The target is an Imm-5-like domain-containing protein from an Erysipelotrichaceae bacterium.

Target sequence: MKDKVKNPRFDAQTQSMLDELLTLDKRDALKWALDVAERTLDRFEIIAPEDPRPRTCITLGRQWLTEVVPFKLIRTSALAAHAAARSVEDPYAIAAARACGHAIATIHVQTHCIGAAIYGLKACRNESERLIERVWQIQHLKDIKESVDHYEK

Starting nanobody, numbered sequentially along the chain: QVQLVESGGGLVQAGDSLRLSCAASGRNFSRYSMGWFRQALGKEREFVAVIDGSGSDTYYTDSVKGRFTISRDNAKNTVYLQMNSLKPEDTAVYYCARSVFWFDDDDGEDFPVDYWGQGTQVTVSS

Backbone model:
């Protein structure tokens, strides 16, 4: 019997990344997630150049890092990115839009930051591109952690 | 690894109440969303309710709104489902789930549950 809800656990690397991201302050996890989602956002924007909803998640998320943004606007923006994903057929564009929705959702629920990574990989067209993207995700997490450690020393 | 253990199922009559419990092991319980799903014989597993890590946000499938209440106790690593005004159509195996993402009305193509419980049977006779 097949479940409609995905059941398998993350691969070990994805789980390790999430465990590490959960040790970060929410602002740093959000910055990472927004950076990840933005890397593949062009896959959506090429398909639907007049739909600003996924890009709005990036813009609004970065605004939240430096100033007060109403929670209702954050939640609405995340939902709008998923609506944008439903409005296109290209699977890579779909994944790029959903990555943005998950990225900004980190503000509400920090575990969503890994959603940006998962969907970022799904936005890659082949195995070579996915490998390059995952390597970048891992290195960028290290870079963010090093900058935090530097300031706090 | 994380283990989820449900309890509290059983045989009851229509109109009765039951409270399900799910004890979770592992670290970071309060960081994860928790949910309840159910599967009736011959049907697909369906979403019932979800609660965020802090316990402040909840969401329910339409058929249980007003009758079921999801809650959590982060000090005990436990999530609950209070089921009131039970109906025969609530008969199912109920599964506790740990969800990486917050559930919303957009069921999306992925709702990554990373751990499932073994399930507890709830049977509601007319």
């Amino acid at each position: 019997m097949k479940d409609k809800v995905k059941n398998p656990r993350f691969d070990a690397q994805t789980q390790s990344m999430l465990d590490e991201l959960l040790t970060l302050d929410k602002r740093d996890a959000l910055k990472w997630a927004l950076d990840v989602a933005e890397r593949t956002l062009d896959r959506f924007e090429i398909i639907a150049p007049e739909d600003p909803r996924p890009r709005t998640c990036i813009t609004l998320g970065r605004q939240w890092l430096t100033e007060v943004v109403p929670f209702k606007l954050i939640r609405t923006s995340a939902l709008a990115a998923h609506a944008a994903a439903r409005s296109v057929e290209d699977p890579y564009a779909i994944a790029a839009a959903r990555a943005c929705g998950h990225a900004i959702a980190t503000i509400h629920v920090q575990t969503h930051c890994i959603g940006a990574a998962i969907y970022g990989l799904k936005a890659c067209r082949n195995e070579s591109e996915r490998l390059i993207e995952r390597v970048w995700q891992i290195q960028h997490l290290k870079d963010i952690k090093e900058s935090v450690d530097h300031y706090e020393k | 690894q994380v283990q989820l253990v449900e309890s509290g199922g059983g045989l009851v009559q229509a109109g009765d109440s039951l409270r399900l419990s799910c004890a979770a092991s592992g670290r970071n319980f309060s960081r994860y969303s928790m949910g309840w799903f159910r599967q009736a014989l011959g049907k697909e597993r369906e979403f019932v309710a979800v609660i965020d890590g802090s316990g402040s946000d909840t969401y329910y499938t339409d058929s249980v709104k007003g009758r079921f209440t999801i809650s959590r106790d982060n000090a005990k690593n436990t999530v609950y489902l209070q089921m009131n005004s039970l109906k025969p159509e609530d008969t199912a195996v109920y599964y506790c789930a740990r969800s990486v993402f917050w559930f919303d009305d957009d069921d999306g193509e992925d709702f990554p549950v990373d751990y499932w419980g073994q399930g507890t049977q709830v049977t509601v006779s007319s």

All structures and outcomes described here are computed predictions, and none has been checked by measurement.

Q: What does glutamate in place of the binder's Pro112 do? This proline, in the CDR3 loop, brushes the target's Phe10.

A: Predicted affinity falls below that of the starting design. The variant has no reliable modelled position on the target, so the cause is uncertain, but proline's rigid ring may help shape the loop.

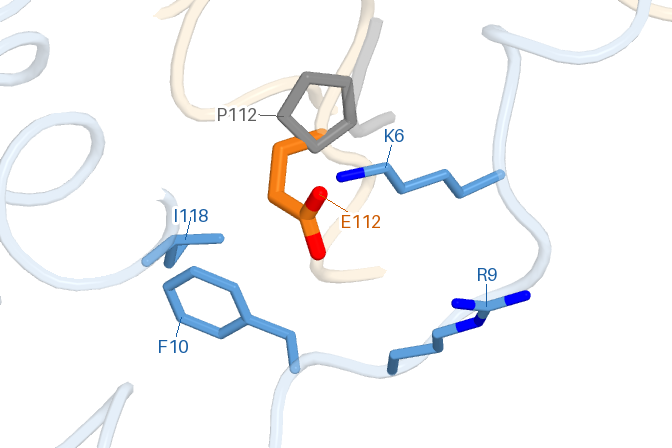
Glutamate in place of Pro112, with the old side chain gray, the new one orange, and target residues Lys6, Arg9, Phe10 and Ile118 blue. Only one of the repeated predictions is pictured each time, with dashes for its possible hydrogen bonds; the description keeps to bonds found in a majority of the models.

Q: How about serine in place of Val100 and asparagine in place of Asp110, both in CDR3? Val100 rests against the target's Phe10 and hydrogen-bonds through its backbone to Thr111, while Asp110 lies against the target's Lys6.

A: The pair is predicted to destabilize the complex. The new contacts are unclear. Small, polar serine may be a poor partner for an aromatic ring, though losing the aspartate's charge could also matter.

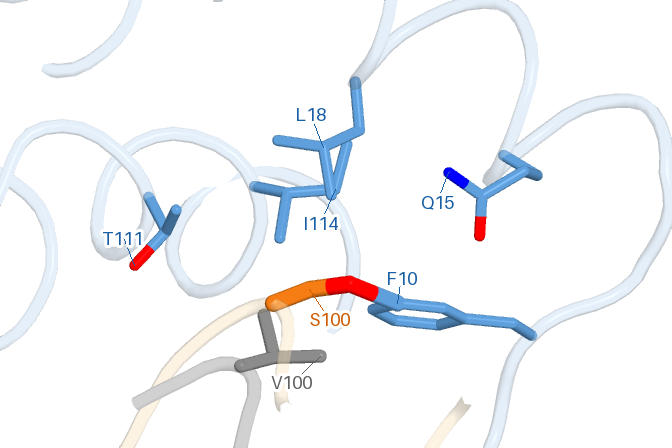
Serine in place of Val100, with target residues including Phe10, Leu18 and Thr111.

Q: What happens with aspartate in place of Tyr115, a CDR3 residue with no lasting target contact?

A: Predicted affinity falls, and no dependable binding arrangement emerges. The contacts do not explain this result.

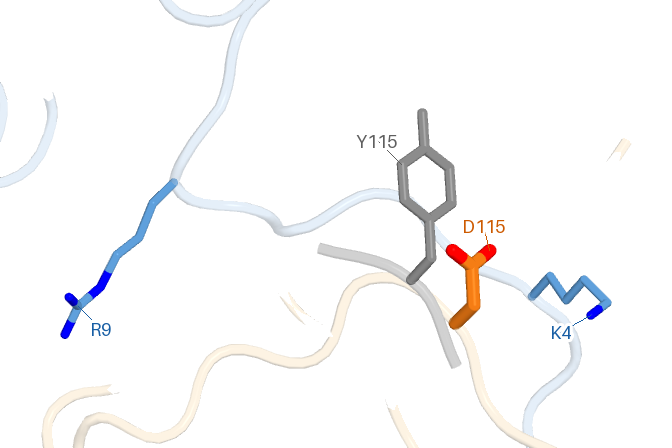
Aspartate in place of Tyr115, with the target's Lys4 and Arg9.

Q: And tyrosine in place of Trp102? This CDR3 tryptophan lies against the target's His108, Val109 and His112, and its backbone hydrogen-bonds to His112.

A: The substitution is predicted to destabilize the complex. Where tyrosine would sit is uncertain, but its smaller ring probably covers this patch less well than tryptophan's fused rings do.

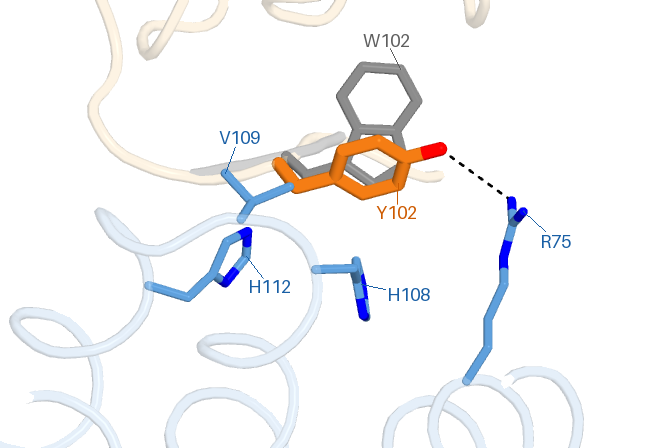
Tyrosine in place of Trp102, with the target's Arg75, His108, Val109 and His112.

Q: What comes of aspartate in place of Arg31 in CDR1, with tyrosine in place of Asp114 in CDR3? Arg31 leans on the target's Leu22 and hydrogen-bonds to that residue's backbone and to Gln110. Asp114 grazes the target's Gln15.

A: Predicted affinity falls, and the binder cannot be placed with confidence. Short, acidic aspartate cannot donate hydrogen bonds as arginine does, which is a plausible cause, although the tyrosine may contribute.

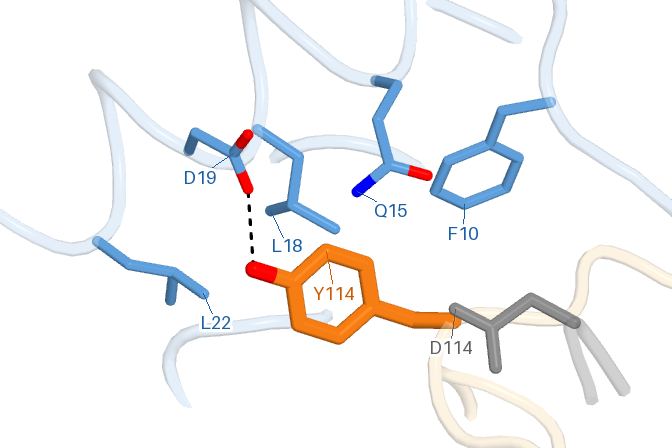
Tyrosine in place of Asp114, with target residues including Phe10, Gln15 and Leu18.

Q: What about lysine in place of Asn28 in CDR1 and glutamate in place of Val113 in CDR3? Both original residues make only glancing contact, Asn28 with the target's Leu22 and Val113 with its Asn7 and Pro8.

A: Together they are predicted to destabilize the complex, so the starting sequence remains the best design so far. Without a trustworthy structure, the loss cannot be traced to either new charge.

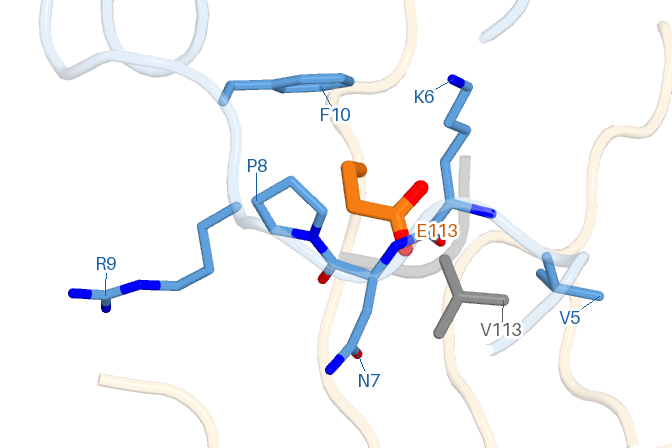
Glutamate in place of Val113, overlaid on the earlier design's pose, with target residues Val5 through Phe10.

Q: What is the effect of isoleucine in place of Phe103 and tyrosine in place of Asp107? Neither of the original CDR3 residues keeps up contact with the target.

A: Predicted affinity rises sharply, and both substitutions carry forward in the new best design so far. The binder shifts on the target, bringing its Asn28 against the target's Leu22. Tyr107 lightly touches the target's Arg98 and His112, while Ile103 makes no consistent contact. Such modest direct contacts suggest that the benefit comes through loop shape or the new seating, and neither substitution can take the credit alone.

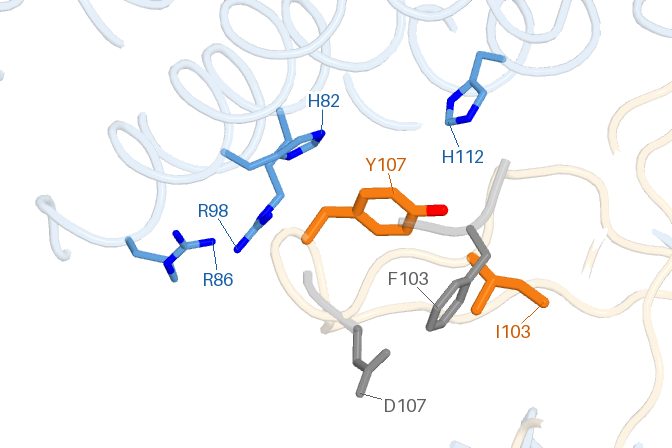
Tyrosine in place of Asp107 and isoleucine in place of Phe103, with the old binder overlaid on the new pose beside the target's His82, Arg86, Arg98 and His112.

Q: How does this design respond to valine in place of Tyr32 and asparagine in place of Val113? Tyr32, in CDR1, nestles against the target's Leu18, Leu22 and Thr111. Val113 now has no regular target contact.

A: Predicted affinity falls steeply, with no clear bound structure. Valine is hydrophobic but probably too short to fill the space that the tyrosine ring occupies. An effect of Asn113 cannot be excluded.

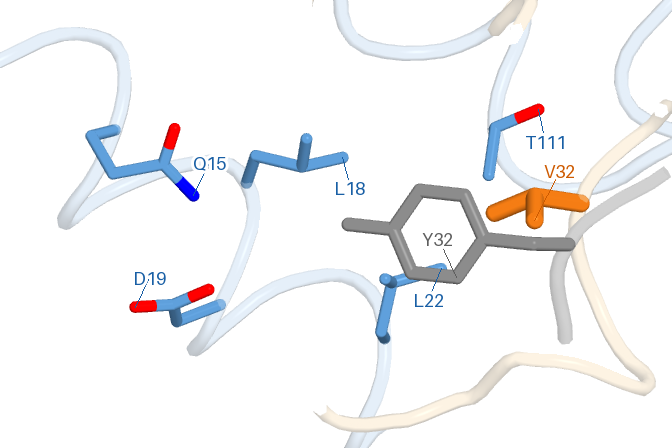
Valine in place of Tyr32, with target residues including Leu18, Leu22 and Thr111.

Q: What does arginine in place of Asp104 do? In the best design so far, this CDR3 aspartate sits against the target's Leu79.

A: It is predicted to destabilize the complex greatly. The arginine's contacts are unresolved, but the target's Arg75 is nearby, so reversing the charge may turn attraction into repulsion.

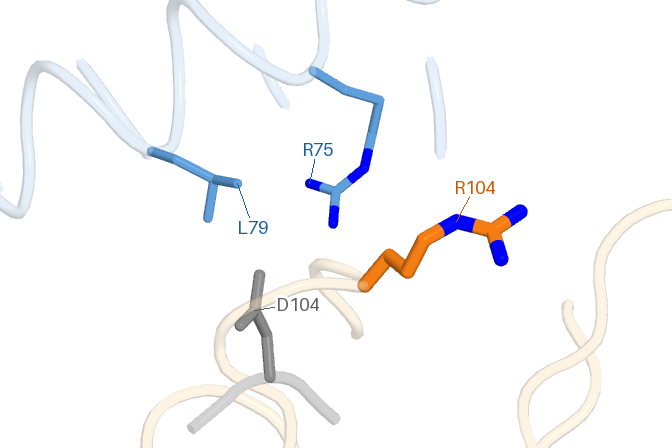
Arginine in place of Asp104, overlaid on the earlier design's pose, with the target's Arg75 and Leu79.

Q: And glutamine in place of Phe101, whose ring in CDR3 meets the target's His102, His112 and Gly115?

A: There is a large fall in predicted affinity, and the variant finds no convincing placement. Glycine's lack of a side chain likely leaves room for a flat ring beside the histidines, a space that flexible, polar glutamine would fill poorly.

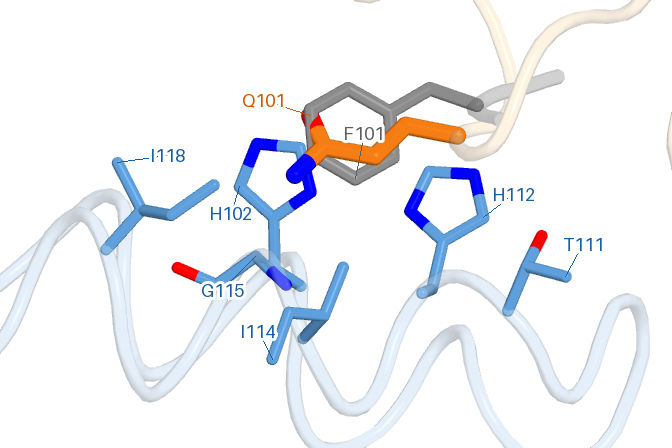
Glutamine in place of Phe101, with target residues including His102, His112 and Gly115.

Q: What follows from lysine in place of Arg27 in CDR1 and tyrosine in place of Glu109 in CDR3? Arg27 forms a salt bridge with the target's Asp19, while Glu109 has no stable partner on the target.

A: The combination is predicted to destabilize the complex severely, leaving its geometry uncertain. Lysine keeps the charge but may lack the reach for the salt bridge. Alternatively, removing the glutamate may weaken a longer-range attraction to basic target residues.

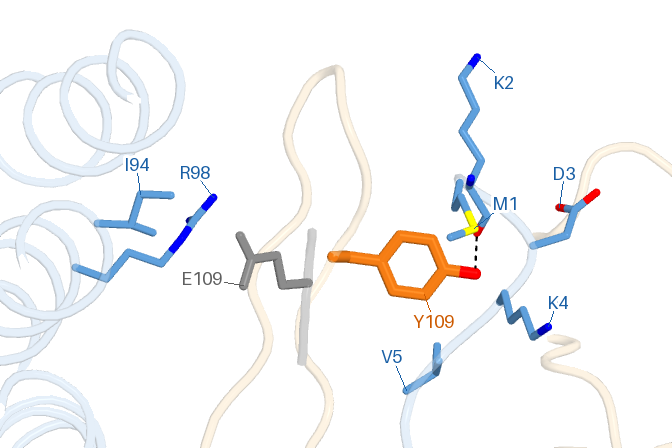
Tyrosine in place of Glu109, with target residues including Lys2, Lys4, Ile94 and Arg98.

Q: How about tryptophan in place of Asp106, a CDR3 residue that skims the target's His82 and Arg86?

A: Predicted affinity falls. The binder moves, and the tryptophan finds no lasting contact. The variant seems to give up a negative charge near an arginine without gaining any packing from the large ring.

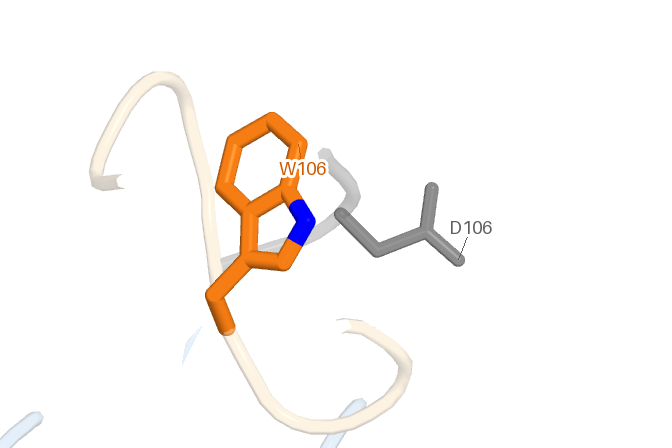
Tryptophan in place of Asp106, with the old binder overlaid on the new pose and no target residue close enough to draw.

Q: What happens with valine in place of Asp104, the CDR3 residue resting on the target's Leu79?

A: Predicted affinity falls a long way, and no reliable structure results. A hydrophobic side chain might seem a natural match for leucine, but valine and arginine both fare badly here. That points to the aspartate itself, perhaps its charge near the target's Arg75.

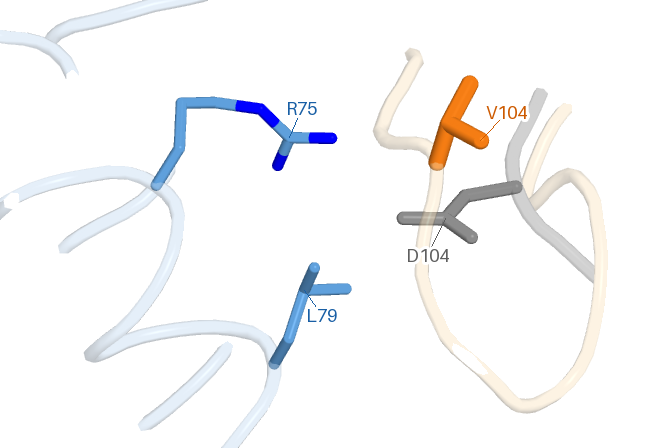
Valine in place of Asp104, overlaid on the earlier design's pose, with the target's Arg75 and Leu79.

Q: What about glutamate in place of Tyr107 and tryptophan in place of Asp110? In CDR3, Tyr107 brushes the target's Arg98 and His112, and Asp110 now just reaches its Tyr119 and Lys122.

A: This pair is predicted to destabilize the complex strongly, and its contacts cannot be assigned. The loss of the ring at 107, the loss of an acid near the target's Lys122, or both could be responsible.

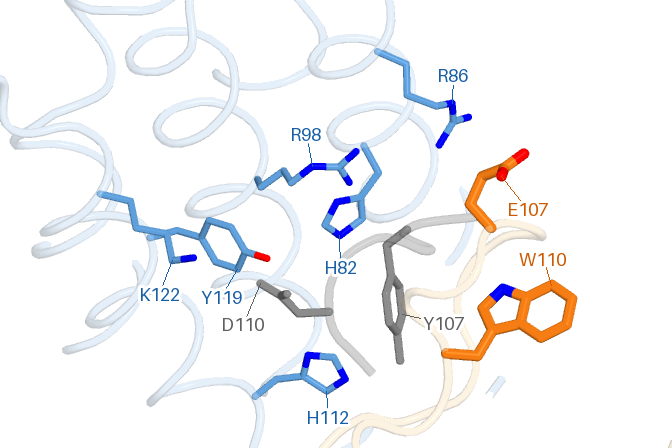
Tryptophan in place of Asp110 and glutamate in place of Tyr107, overlaid on the earlier design's pose, with target residues including Arg98, His112, Tyr119 and Lys122.

Q: What do lysine in place of Arg31 and serine in place of Tyr32 do to CDR1? Arg31 hydrogen-bonds to the target's Gln110 and the backbone of Leu22, while Tyr32 covers its Leu18, Leu22 and Thr111.

A: Predicted affinity falls sharply, with no well-defined binding position. As in the variant with valine at 32, a large ring gives way to a small side chain. Lost packing on the leucines is therefore a likely cause, though neither variant isolates it.

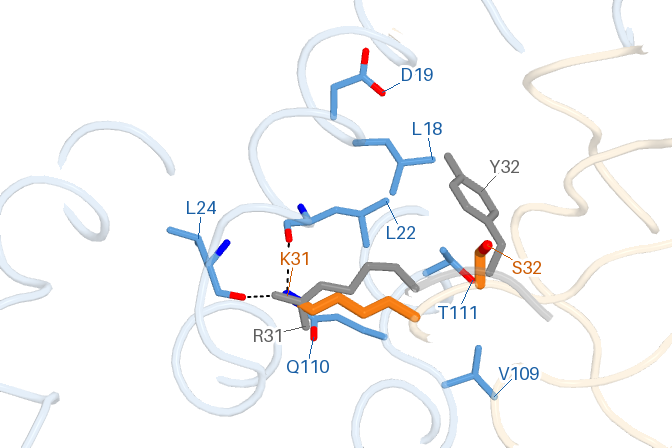
Lysine in place of Arg31 and serine in place of Tyr32, with target residues including Leu18, Leu22, Gln110 and Thr111.

Q: And leucine in place of Val100, with glutamine in place of Tyr107? Val100 contacts the target's Phe10 and bonds through its backbone to Thr111. Further along CDR3, Tyr107 grazes the target's Arg98 and His112.

A: The variant is predicted to destabilize the complex greatly, and its placement is in doubt. Leucine may be too bulky for valine's spot, or the missing tyrosine ring may account for the loss.

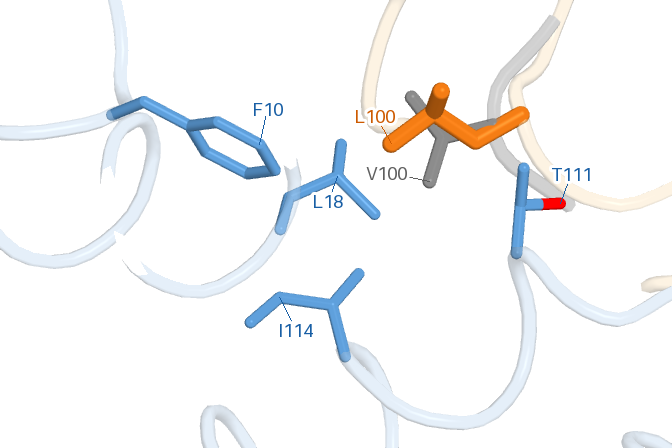
Leucine in place of Val100, with the target's Phe10, Leu18, Thr111 and Ile114.

Q: What does lysine in place of Arg31 do by itself? The arginine lies along the target's Leu22 and hydrogen-bonds to its backbone and to Gln110.

A: Predicted affinity rises, making this the best design so far. Lys31 keeps the packing and hydrogen bond with Leu22 but loses the bond to Gln110. Elsewhere, the backbone of the binder's Asp106 gains a hydrogen bond to the target's Arg98, and Tyr107 settles against the target's His102, so the benefit may be indirect. The result also points to Ser32 as the source of the earlier loss when the two were paired.

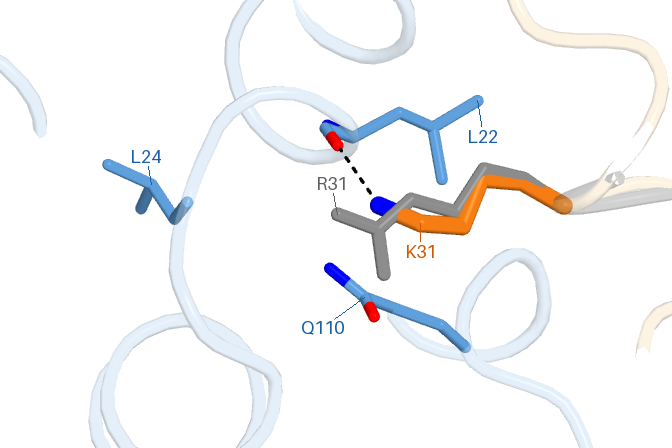
Lysine in place of Arg31, with the target's Leu22, Leu24 and Gln110.

Q: What comes of phenylalanine in place of Asn28 in CDR1 and glutamate in place of Asp52 in CDR2? Asn28 rests on the target's Leu22, and Asp52 makes faint contact with its His108 and Val109.

A: The pair is predicted to stabilize the complex, and both substitutions are kept. Phe28 spreads across the target's Asp19, Leu22 and Thr23, and Lys31 gains a hydrogen bond to the target's Gln110. Glu52 makes the same faint contacts as the aspartate. The ring's broader coverage of the helix is a plausible explanation, but the two effects cannot be separated.

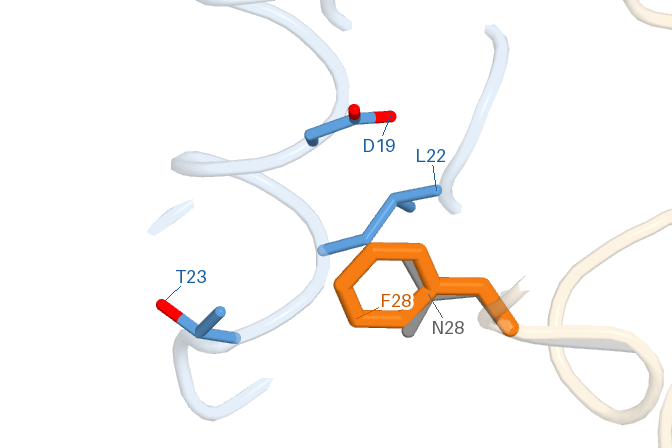
Phenylalanine in place of Asn28, with the target's Asp19, Leu22 and Thr23.

That variant is the best overall, with predicted affinity far above the start. It carries Phe28, Lys31, Glu52, Ile103 and Tyr107.

Final sequence: QVQLVESGGGLVQAGDSLRLSCAASGRFFSKYSMGWFRQALGKEREFVAVIEGSGSDTYYTDSVKGRFTISRDNAKNTVYLQMNSLKPEDTAVYYCARSVFWIDDDYGEDFPVDYWGQGTQVTVSS

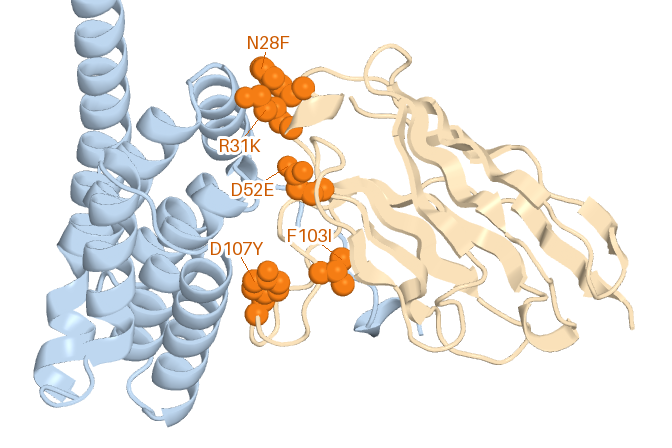
The final complex, with the target pale blue, the binder pale orange, and side chains that differ from the start as orange spheres.

For this target, the predictions favor a CDR1 that covers the helix bearing Leu18 and Leu22, with aromatic rings at binder positions 28 and 32. Position 31 suits a long hydrogen-bond donor, with lysine preferred over arginine. In CDR2, Asp57 supplies a hydrogen bond to the target's His108.

In CDR3, they favor compact Val100 against the target's Phe10, followed by the large rings of Phe101 and Trp102 on the histidine-rich surface around the target's His112. Tyr107 joins them in the final design, contacting the target's His82 and His102 and hydrogen-bonding to His112. Acidic side chains complete this region, with modelled salt bridges from Asp104 to the target's Arg75 and from Asp106 to its Arg86.

The predictions argue against shrinking the contacting rings, replacing those aspartates, or putting acids at binder positions 112 and 115. Even conservative substitutions at 27 and 100 deserve caution, though that evidence comes only from paired changes. The favored binder lays aromatic side chains over the target's leucines and histidines and offers negative charges to the arginines beside them.